An isoleucine on a helix of the target, flanked along that face by glutamates, lay at the heart of this site. The target was a Toprim domain-containing protein from Methanosarcinales, and the binder a 65-residue miniprotein that met it mainly through its second and fourth helices.

Target sequence: MGWWEEVRCDERIELLIQTLEELKELSNDGIPIVVEGIRDVRTLRALGIEGQIIHLGHGSVINFAEELGRRYSEIIILTDWDKRGDELSQRIAKSFRALGGKPNTRIRGRFKKLAMRDTKDVEGLYGLFLKISH

Starting binder: DELLKKLGFSEKSQRFIERLIQSIAKKMSEEDRAELLKRLKEAKNKREFFRALFSFVRKIVDNED

A model of the two together, with the target as the first chain:
């Protein structure tokens, strides 16, 4: 049914907006966002995210998590929602938690669920919007 | 904007969308801003609205490469 598909698309759009709003609120509170690459940073900036965004470098995940733990009590993990991104999310979260930090993977989980077939990273969110307009 | 209300966006979403439009408009030429506004006004539903908006977000991100 065409109308049913349009209604679901509208609900997904509202949920994406709500998730982006929550992400922006958390970022404005000073919680850094961890992403895999520079295009993810650029996408978040274009979406109006003004807080700290940290992308993974070439170093070890353990060293990266240690640096975050010295600077921050909380982080938002937004690695790609594919198999590698899931593994990175788990490794960063585990290491950060072991250092006494509070990793947030809930936002990533919402984006992954909303994007489940059509995108695998933060950059892909606008690709998702383009697809659901069809 | 009354367009966002007409399309059925919640008030919280309307405020976020307005801020988003302002943010991306700062990075655009006057000509691109006019085209964006034209396409947003032609949107018949939330899907068409976001397709228009995010095509310009993608353009901005791609231009920074």
């Amino acid at each position: 049914m065409g109308w049913w598909e349009e209604v679901r698309c509208d609900e997904r759009i509202e949920l994406l907006i709500q998730t982006l709003e929550e992400l922006k609120e958390l970022s404005n509170d000073g919680i850094p966002i961890v992403v895999e690459g520079i295009r993810d940073v650029r996408t978040l900036r274009a979406l109006g995210i003004e807080g700290q965004i940290i992308h993974l470098g070439h170093g070890s995940v353990i060293n990266f998590a240690e640096e975050l733990g010295r600077r921050y009590s909380e982080i938002i993990i937004l690695t790609d929602w594919d198999k590698r991104g899931d593994e990175l999310s788990q490794r960063i979260a585990k290491s950060f938690r072991a250092l006494g930090g509070k990793p947030n993977t809930r936002i990533r989980g919402r984006f992954k669920k909303l994007a489940m077939r059509d995108t695998k990273d933060v950059e892909g969110l606008y690709g998702l919007f383009l697809k659901i307009s069809h | 904007d009354e367009l966002l209300k007409k399309l059925g966006f919640s008030e919280k979403s309307q405020r976020f969308i307005e801020r988003l439009i302002q943010s991306i408009a700062k990075k655009m030429s006057e000509e691109d801003r006019a085209e964006l506004l034209k396409r947003l006004k032609e949107a018949k539903n939330k899907r068409e609205f976001f397709r228009a908006l995010f095509s310009f977000v993608r353009k901005i991100v791609d231009n920074e490469d």

That isoleucine, target Ile17, was initially surrounded by binder Phe9, Ser13, Phe16 and the binder's own Ile17. All structures and binding effects were computed, not measured. Each trial mutated the parent, the best binder so far; residues in three-letter form are the target's unless assigned to the binder.

## Trial 1: positions 23, 28 and 51

The mutations were serine 23 to valine, methionine 28 to leucine and arginine 51 to histidine. The serine had grazed Arg45, Ala46 and Gly48, the arginine had brushed the target's C-terminal end, and the methionine had no steady partner. Applied to this binder, the set was predicted to benefit binding and became the parent. The valine settled against Gly48 and the histidine against Leu130 and Ser133; either closer fit may have helped.

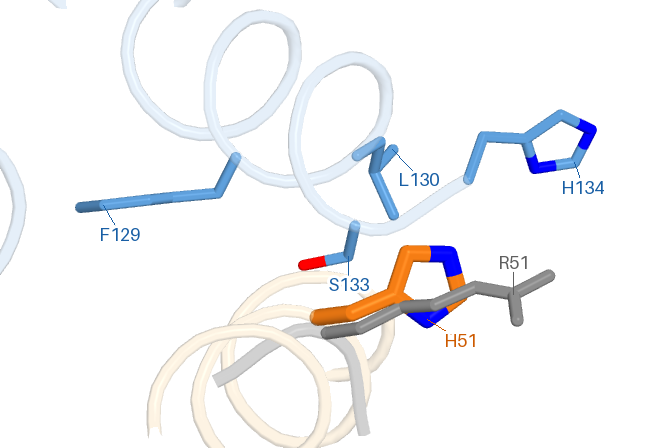
Arginine 51 to histidine, with the old side chain gray, the new one orange, and target residues including Leu130 and Ser133 blue. Each close-up shows one of several predicted models, with close polar atoms joined by dashes; only those that persist from model to model count as bonds in the text.

## Trial 2: positions 48 and 54

Glutamate 48 to proline changed a residue without steady contacts, and phenylalanine 54 to valine one that lay against Leu47, Tyr126 and Phe129. According to the structural model, the pair greatly decreased binding. The valine reached Leu130 but lost Leu47. It may have underfilled this hydrophobic patch, or proline may have strained the fourth helix.

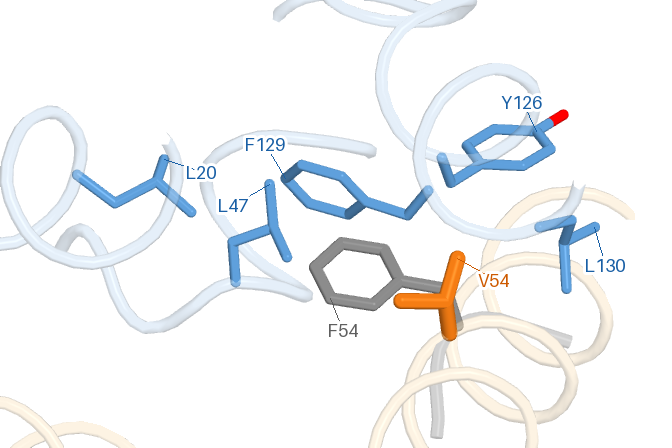
Phenylalanine 54 to valine, beside target Leu47, Tyr126 and Phe129.

## Trial 3: position 51

Histidine 51 to phenylalanine replaced the ring touching Leu130 and Ser133. What it did, basically, was leave predicted binding about as it was, so histidine stayed. Phenylalanine kept only Leu130, suggesting that a polar ring was not essential.

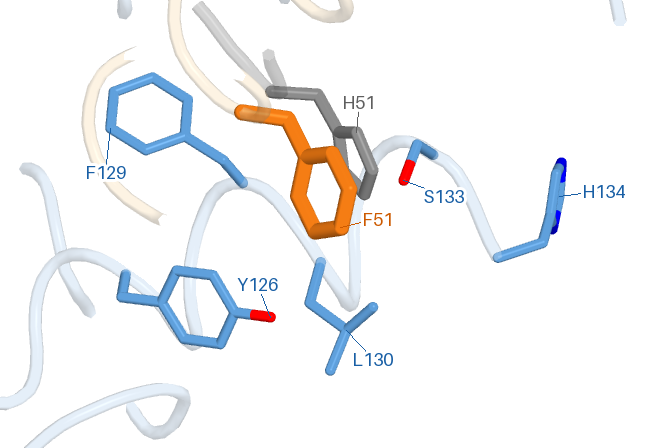
Histidine 51 to phenylalanine, beside target Leu130 and Ser133.

## Trial 4: positions 9 and 47

Next came phenylalanine 9 to tyrosine and arginine 47 to isoleucine. The phenylalanine had touched Ile17, and the arginine Cys9, Ile132 and Ser133. The pair was predicted to be detrimental to binding. Tyrosine added Ile13, while isoleucine lay against Glu6, Cys9 and Leu125. Losing hold of the target's C-terminal end may have been the cost.

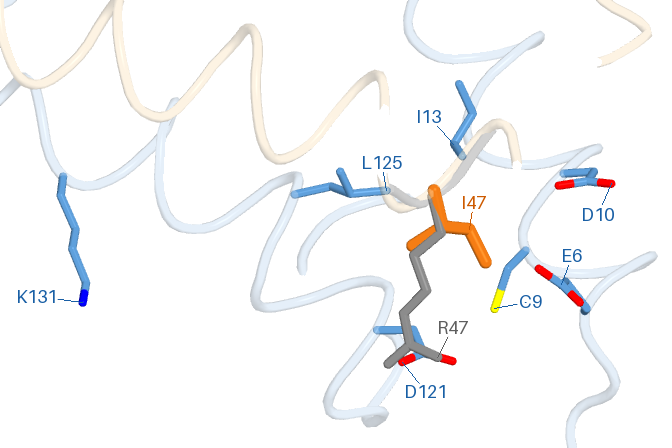
Arginine 47 to isoleucine, near target Glu6, Cys9 and Leu125.

## Trial 5: position 9

Phenylalanine 9 to arginine altered only the loop residue resting on Ile17. In the model, binding decreased sharply. The arginine hardly reached Ile13 and Glu14, and binder Ser10 and Ser13 lost their hydrogen bonds to Glu14. A charge at this hydrophobic edge probably unsettled the neighbouring polar contacts.

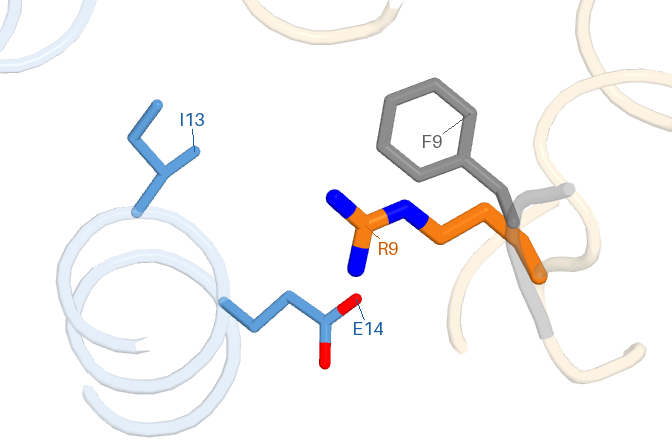
Phenylalanine 9 to arginine near target Ile13 and Glu14, with the old binder laid onto the new pose.

## Trial 6: positions 17 and 65

Isoleucine 17 to leucine changed a partner of target Ile17, and aspartate 65 to glutamine a residue salt-bridged to Arg39 and Arg42. Their net effect was to boost predicted binding, and both were carried forward. Leucine kept its contact, binder Ser13 returned to Ile17, and glutamine only skimmed Arg42. Better packing may have outweighed the terminal salt bridges, which are often worth little when exposed.

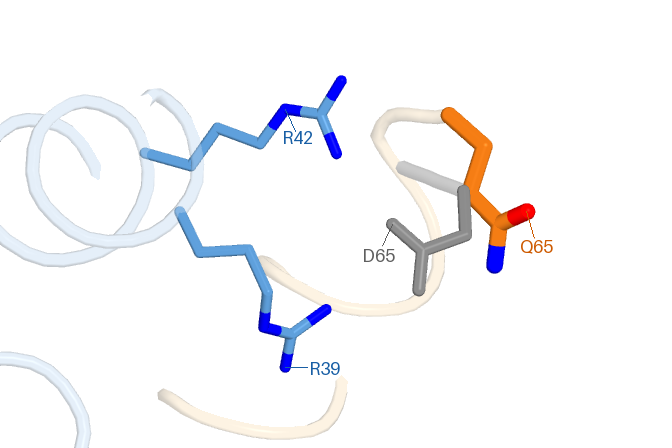
Aspartate 65 to glutamine, with target Arg39 and Arg42.

## Trial 7: positions 9, 47 and 62

This trial combined phenylalanine 9 to methionine, arginine 47 to glutamine and aspartate 62 to proline. The old residues had met Ile17, Cys9 and Arg39, respectively. The set was predicted to be strongly detrimental. Methionine kept Ile17, glutamine made only glancing contacts, and proline met Arg42. The binder shifted and lost its serine hydrogen bonds to Glu14, a likely cost that could not be pinned on one mutation.

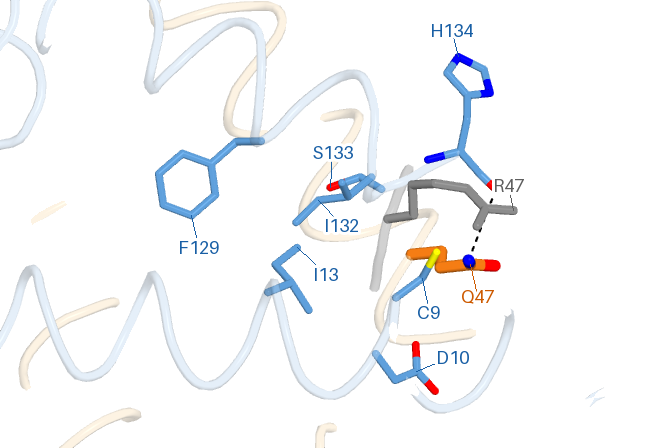
Arginine 47 to glutamine, near target Cys9, Asp10 and Ser133.

## Trial 8: positions 12 and 16

Lysine 12 to alanine came with phenylalanine 16 to tyrosine. The lysine had grazed Glu21, and the ring had covered Ile17, Leu20 and Glu21. According to the model, binding was essentially unaffected, and the parent stayed. Both replacements kept the same partners, which probably explains the indifference.

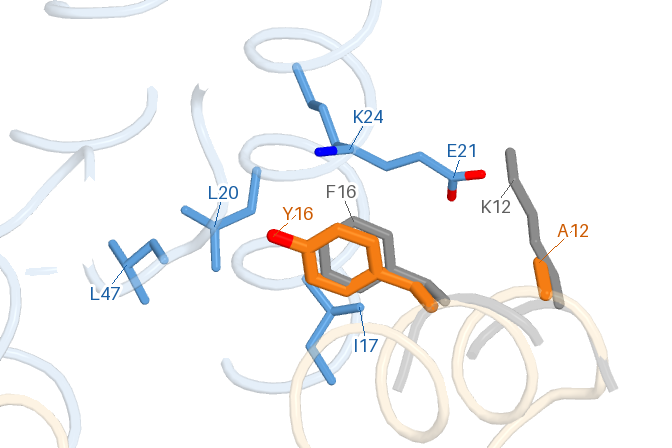
Phenylalanine 16 to tyrosine and lysine 12 to alanine, with target Ile17, Leu20 and Glu21.

## Trial 9: positions 16 and 58

Phenylalanine 16 to tyrosine, on the same patch, was paired with arginine 58 to alanine, where the arginine then had no steady partner. What they did was reduce predicted binding considerably. Tyrosine added Lys24 and a hydrogen bond to the Leu47 backbone, and alanine touched Tyr126. However, binder Phe9 left Ile17 and binder Ser10 released Glu14, losses that may have outweighed the gains.

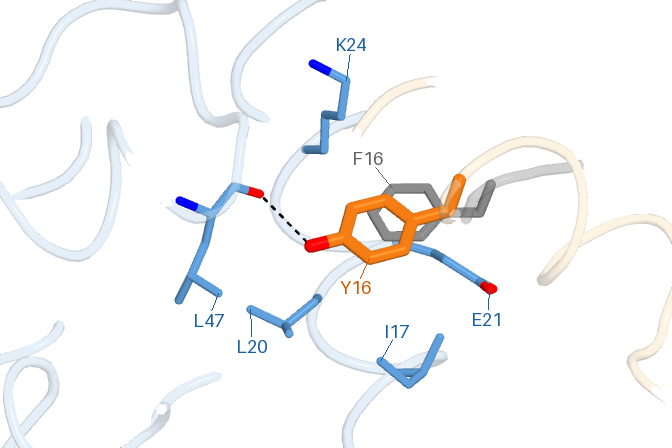
Phenylalanine 16 to tyrosine, with target Ile17, Lys24 and Leu47.

## Trial 10: positions 16 and 24

Phenylalanine 16 to tyrosine, over Ile17, Leu20 and Glu21, accompanied isoleucine 24 to leucine, at the fringe of Ala46. In this parent, the pair was predicted to be very detrimental. Tyrosine again reached Lys24 and the Leu47 backbone, and leucine stayed marginal. The contacts did not explain the drop.

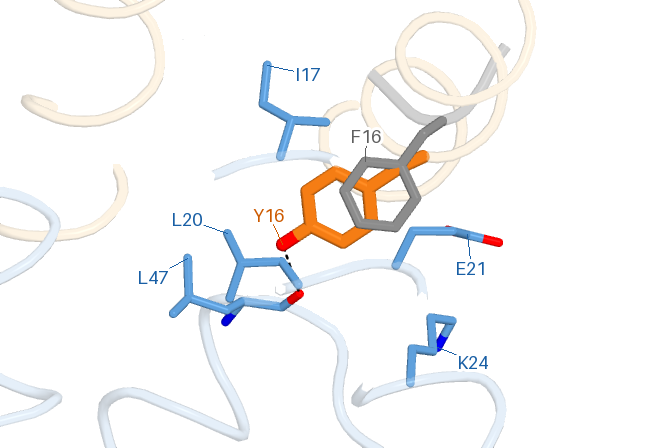
Phenylalanine 16 to tyrosine, among target Leu20, Lys24 and Leu47.

## Trial 11: positions 16 and 19

Here phenylalanine 16 to tyrosine, on the Ile17 patch, joined arginine 19 to histidine, where the arginine lacked a stable contact. The model indicated decreased binding. The new rings hydrogen-bonded to the backbone of Leu47 and Gly48, respectively. Meanwhile binder Lys27, Phe50 and Val57 lost contacts with Arg45, Leu16 and Leu47, perhaps the greater effect.

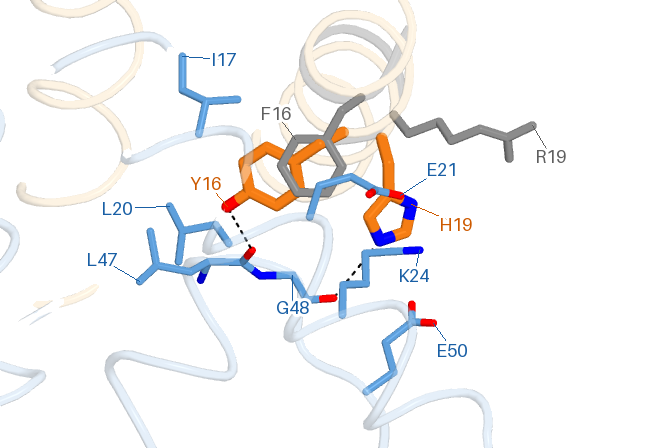
Phenylalanine 16 to tyrosine and arginine 19 to histidine, near target Lys24, Leu47 and Gly48.

## Trial 12: positions 16 and 50

Phenylalanine 16 to tyrosine was tried with phenylalanine 50 to isoleucine. Both old rings had touched Ile17, the latter also Ile13 and Leu16. What the pair did, basically, was boost predicted binding, giving a new parent. Tyrosine bonded to the Leu47 backbone, and isoleucine fitted against Ile13, Phe129 and Ser133. Since tyrosine had brought no gain in earlier pairings, the smaller residue at 50 probably mattered, alone or in concert with it.

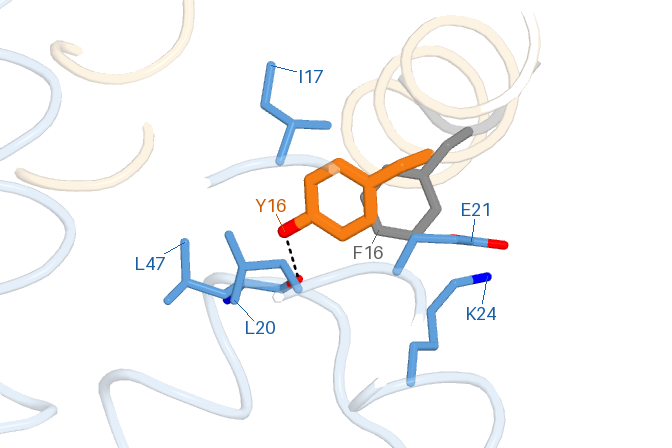
Phenylalanine 16 to tyrosine, beside target Ile17, Glu21 and Leu47.

## Trial 13: positions 47, 50 and 62

The mutations were arginine 47 to glutamate, isoleucine 50 to valine and aspartate 62 to alanine. The arginine had held Met1, Ser133 and the His134 backbone, the isoleucine had spanned Ile13, Phe129 and Ser133, and the aspartate had brushed Tyr126. Together they were predicted to harm binding. Glutamate scarcely engaged, valine kept only Ile13, and alanine had no partner. Lost packing and an acid near Asp10 were both plausible causes.

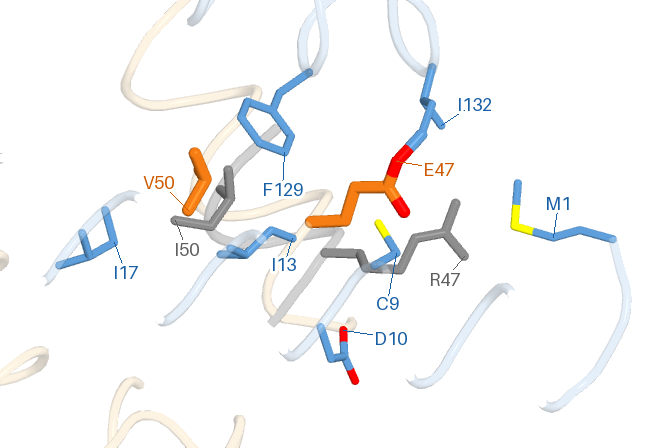
Arginine 47 to glutamate and isoleucine 50 to valine, with target Asp10, Ile13 and Phe129.

## Trial 14: positions 9, 12 and 47

Phenylalanine 9 to histidine, lysine 12 to isoleucine and arginine 47 to aspartate came together. The phenylalanine by then only grazed Glu14 and Ile17, the lysine lay along Gln18 and Glu21, and the arginine touched both ends of the target chain. According to the model, binding decreased drastically. The binder could not be placed reliably, so repulsion between aspartate and the acidic Glu6 and Asp10 remained a guess.

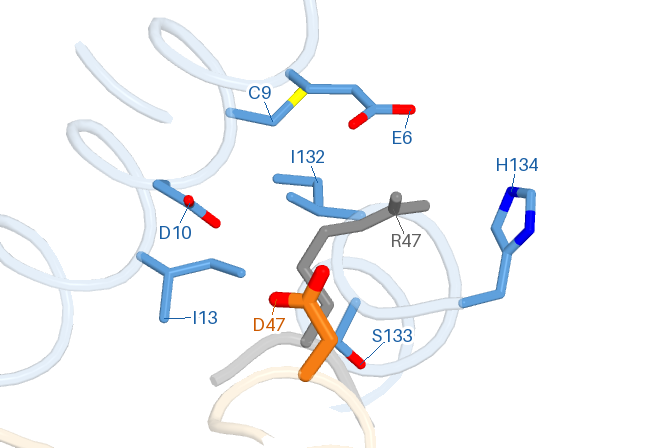
Arginine 47 to aspartate, with target Glu6, Asp10 and Ser133.

## Trial 15: position 19

Arginine 19 to histidine, now alone, replaced a residue salt-bridged to Glu50 but close to the positive Lys24. Its effect was to boost predicted binding, and it was kept. Histidine nestled against Lys24 and Gly48 and hydrogen-bonded to the Gly48 backbone, probably relieving repulsion as well. Trial 11 had carried the same tyrosine and histidine with phenylalanine at 50, suggesting that their value depended on that position.

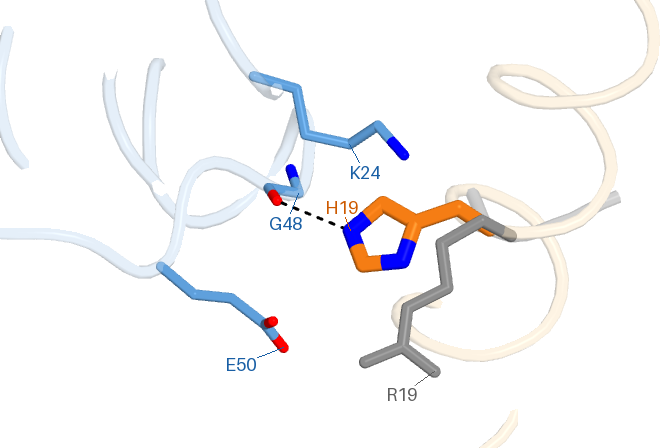
Arginine 19 to histidine, with target Lys24, Gly48 and Glu50.

## Trial 16: positions 24 and 64

Isoleucine 24 to leucine and glutamate 64 to methionine changed residues in faint contact with Ala46 and Arg42, respectively. The pair was predicted to be roughly neutral and was not retained. Leucine stayed peripheral, while methionine leaned on Arg42, apparently to little effect.

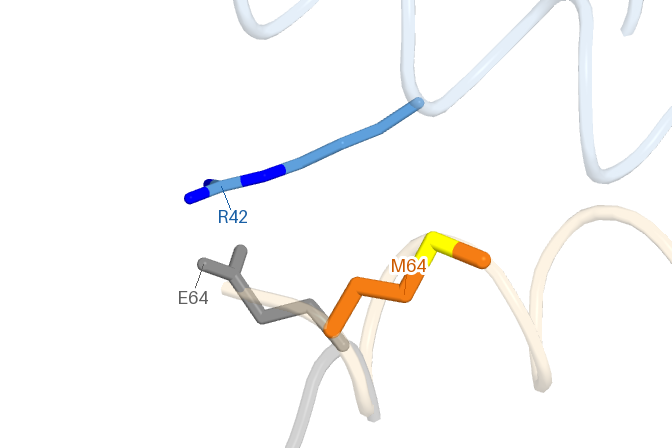
Glutamate 64 to methionine, beside target Arg42.

## Trial 17: positions 13, 46 and 64

Serine 13 to threonine joined lysine 46 to arginine and glutamate 64 to tryptophan. The serine had met Glu14 and Ile17, the lysine Asp10 and Glu14, and the glutamate, loosely, Arg42. In the model, binding decreased steeply. Threonine and arginine still engaged Glu14, and tryptophan lay across Arg42 and Arg45, but binder Ser10 lost its backbone bond to Glu14 and its bond to Gln18. Extra bulk near Glu14 may have displaced that loop.

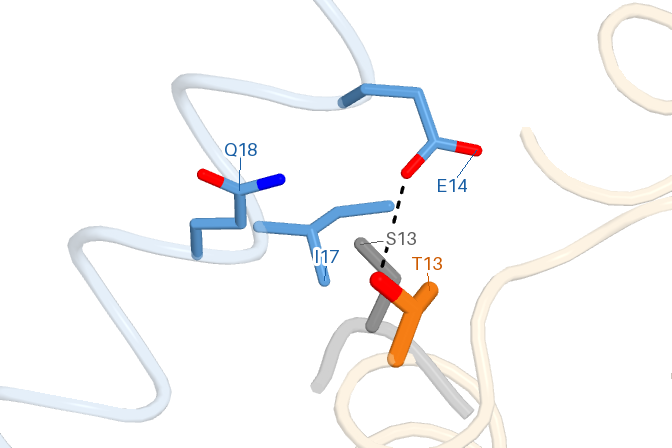
Serine 13 to threonine, with target Glu14, Ile17 and Gln18.

## What the predictions favor

The best design came from trial 15, with a confidently modelled interface and far better predicted binding than the start.

Final binder: DELLKKLGFSEKSQRYLEHLIQVIAKKLSEEDRAELLKRLKEAKNKREFIHALFSFVRKIVDNEQ

It carried binder Tyr16, Leu17, His19, Val23, Leu28, Ile50, His51 and Gln65 as its mutations.

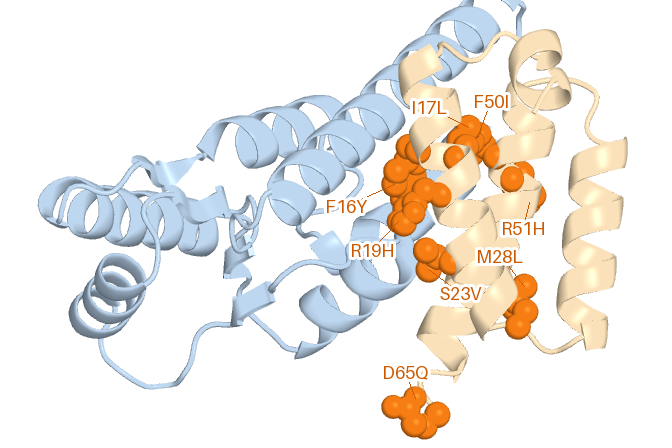
The whole final complex, target pale blue and binder pale orange, with side chains that differ from the start as orange spheres.

The predictions favor a fitted hydrophobic centre, with binder Tyr16, Leu17 and Ile50 around target Ile17, and a large ring such as binder Phe54 spanning target Leu47, Tyr126 and Phe129. At the rim, they favor rings at binder positions 16 and 19 that hydrogen-bond to the backbone of target Leu47 and Gly48, provided position 50 is isoleucine rather than phenylalanine. Either histidine or phenylalanine served at binder position 51.

They also favor small polar residues, binder Ser10 and Ser13, facing target Glu14: whenever the former's backbone bond was lost, predicted binding fell sharply. Arginine looks safest at binder position 47, since every design replacing it fared worse, though always with other mutations. The changes to avoid are arginine at binder position 9 and, more tentatively, acids at 47, a small residue at 54, proline in the fourth helix and added bulk beside target Glu14.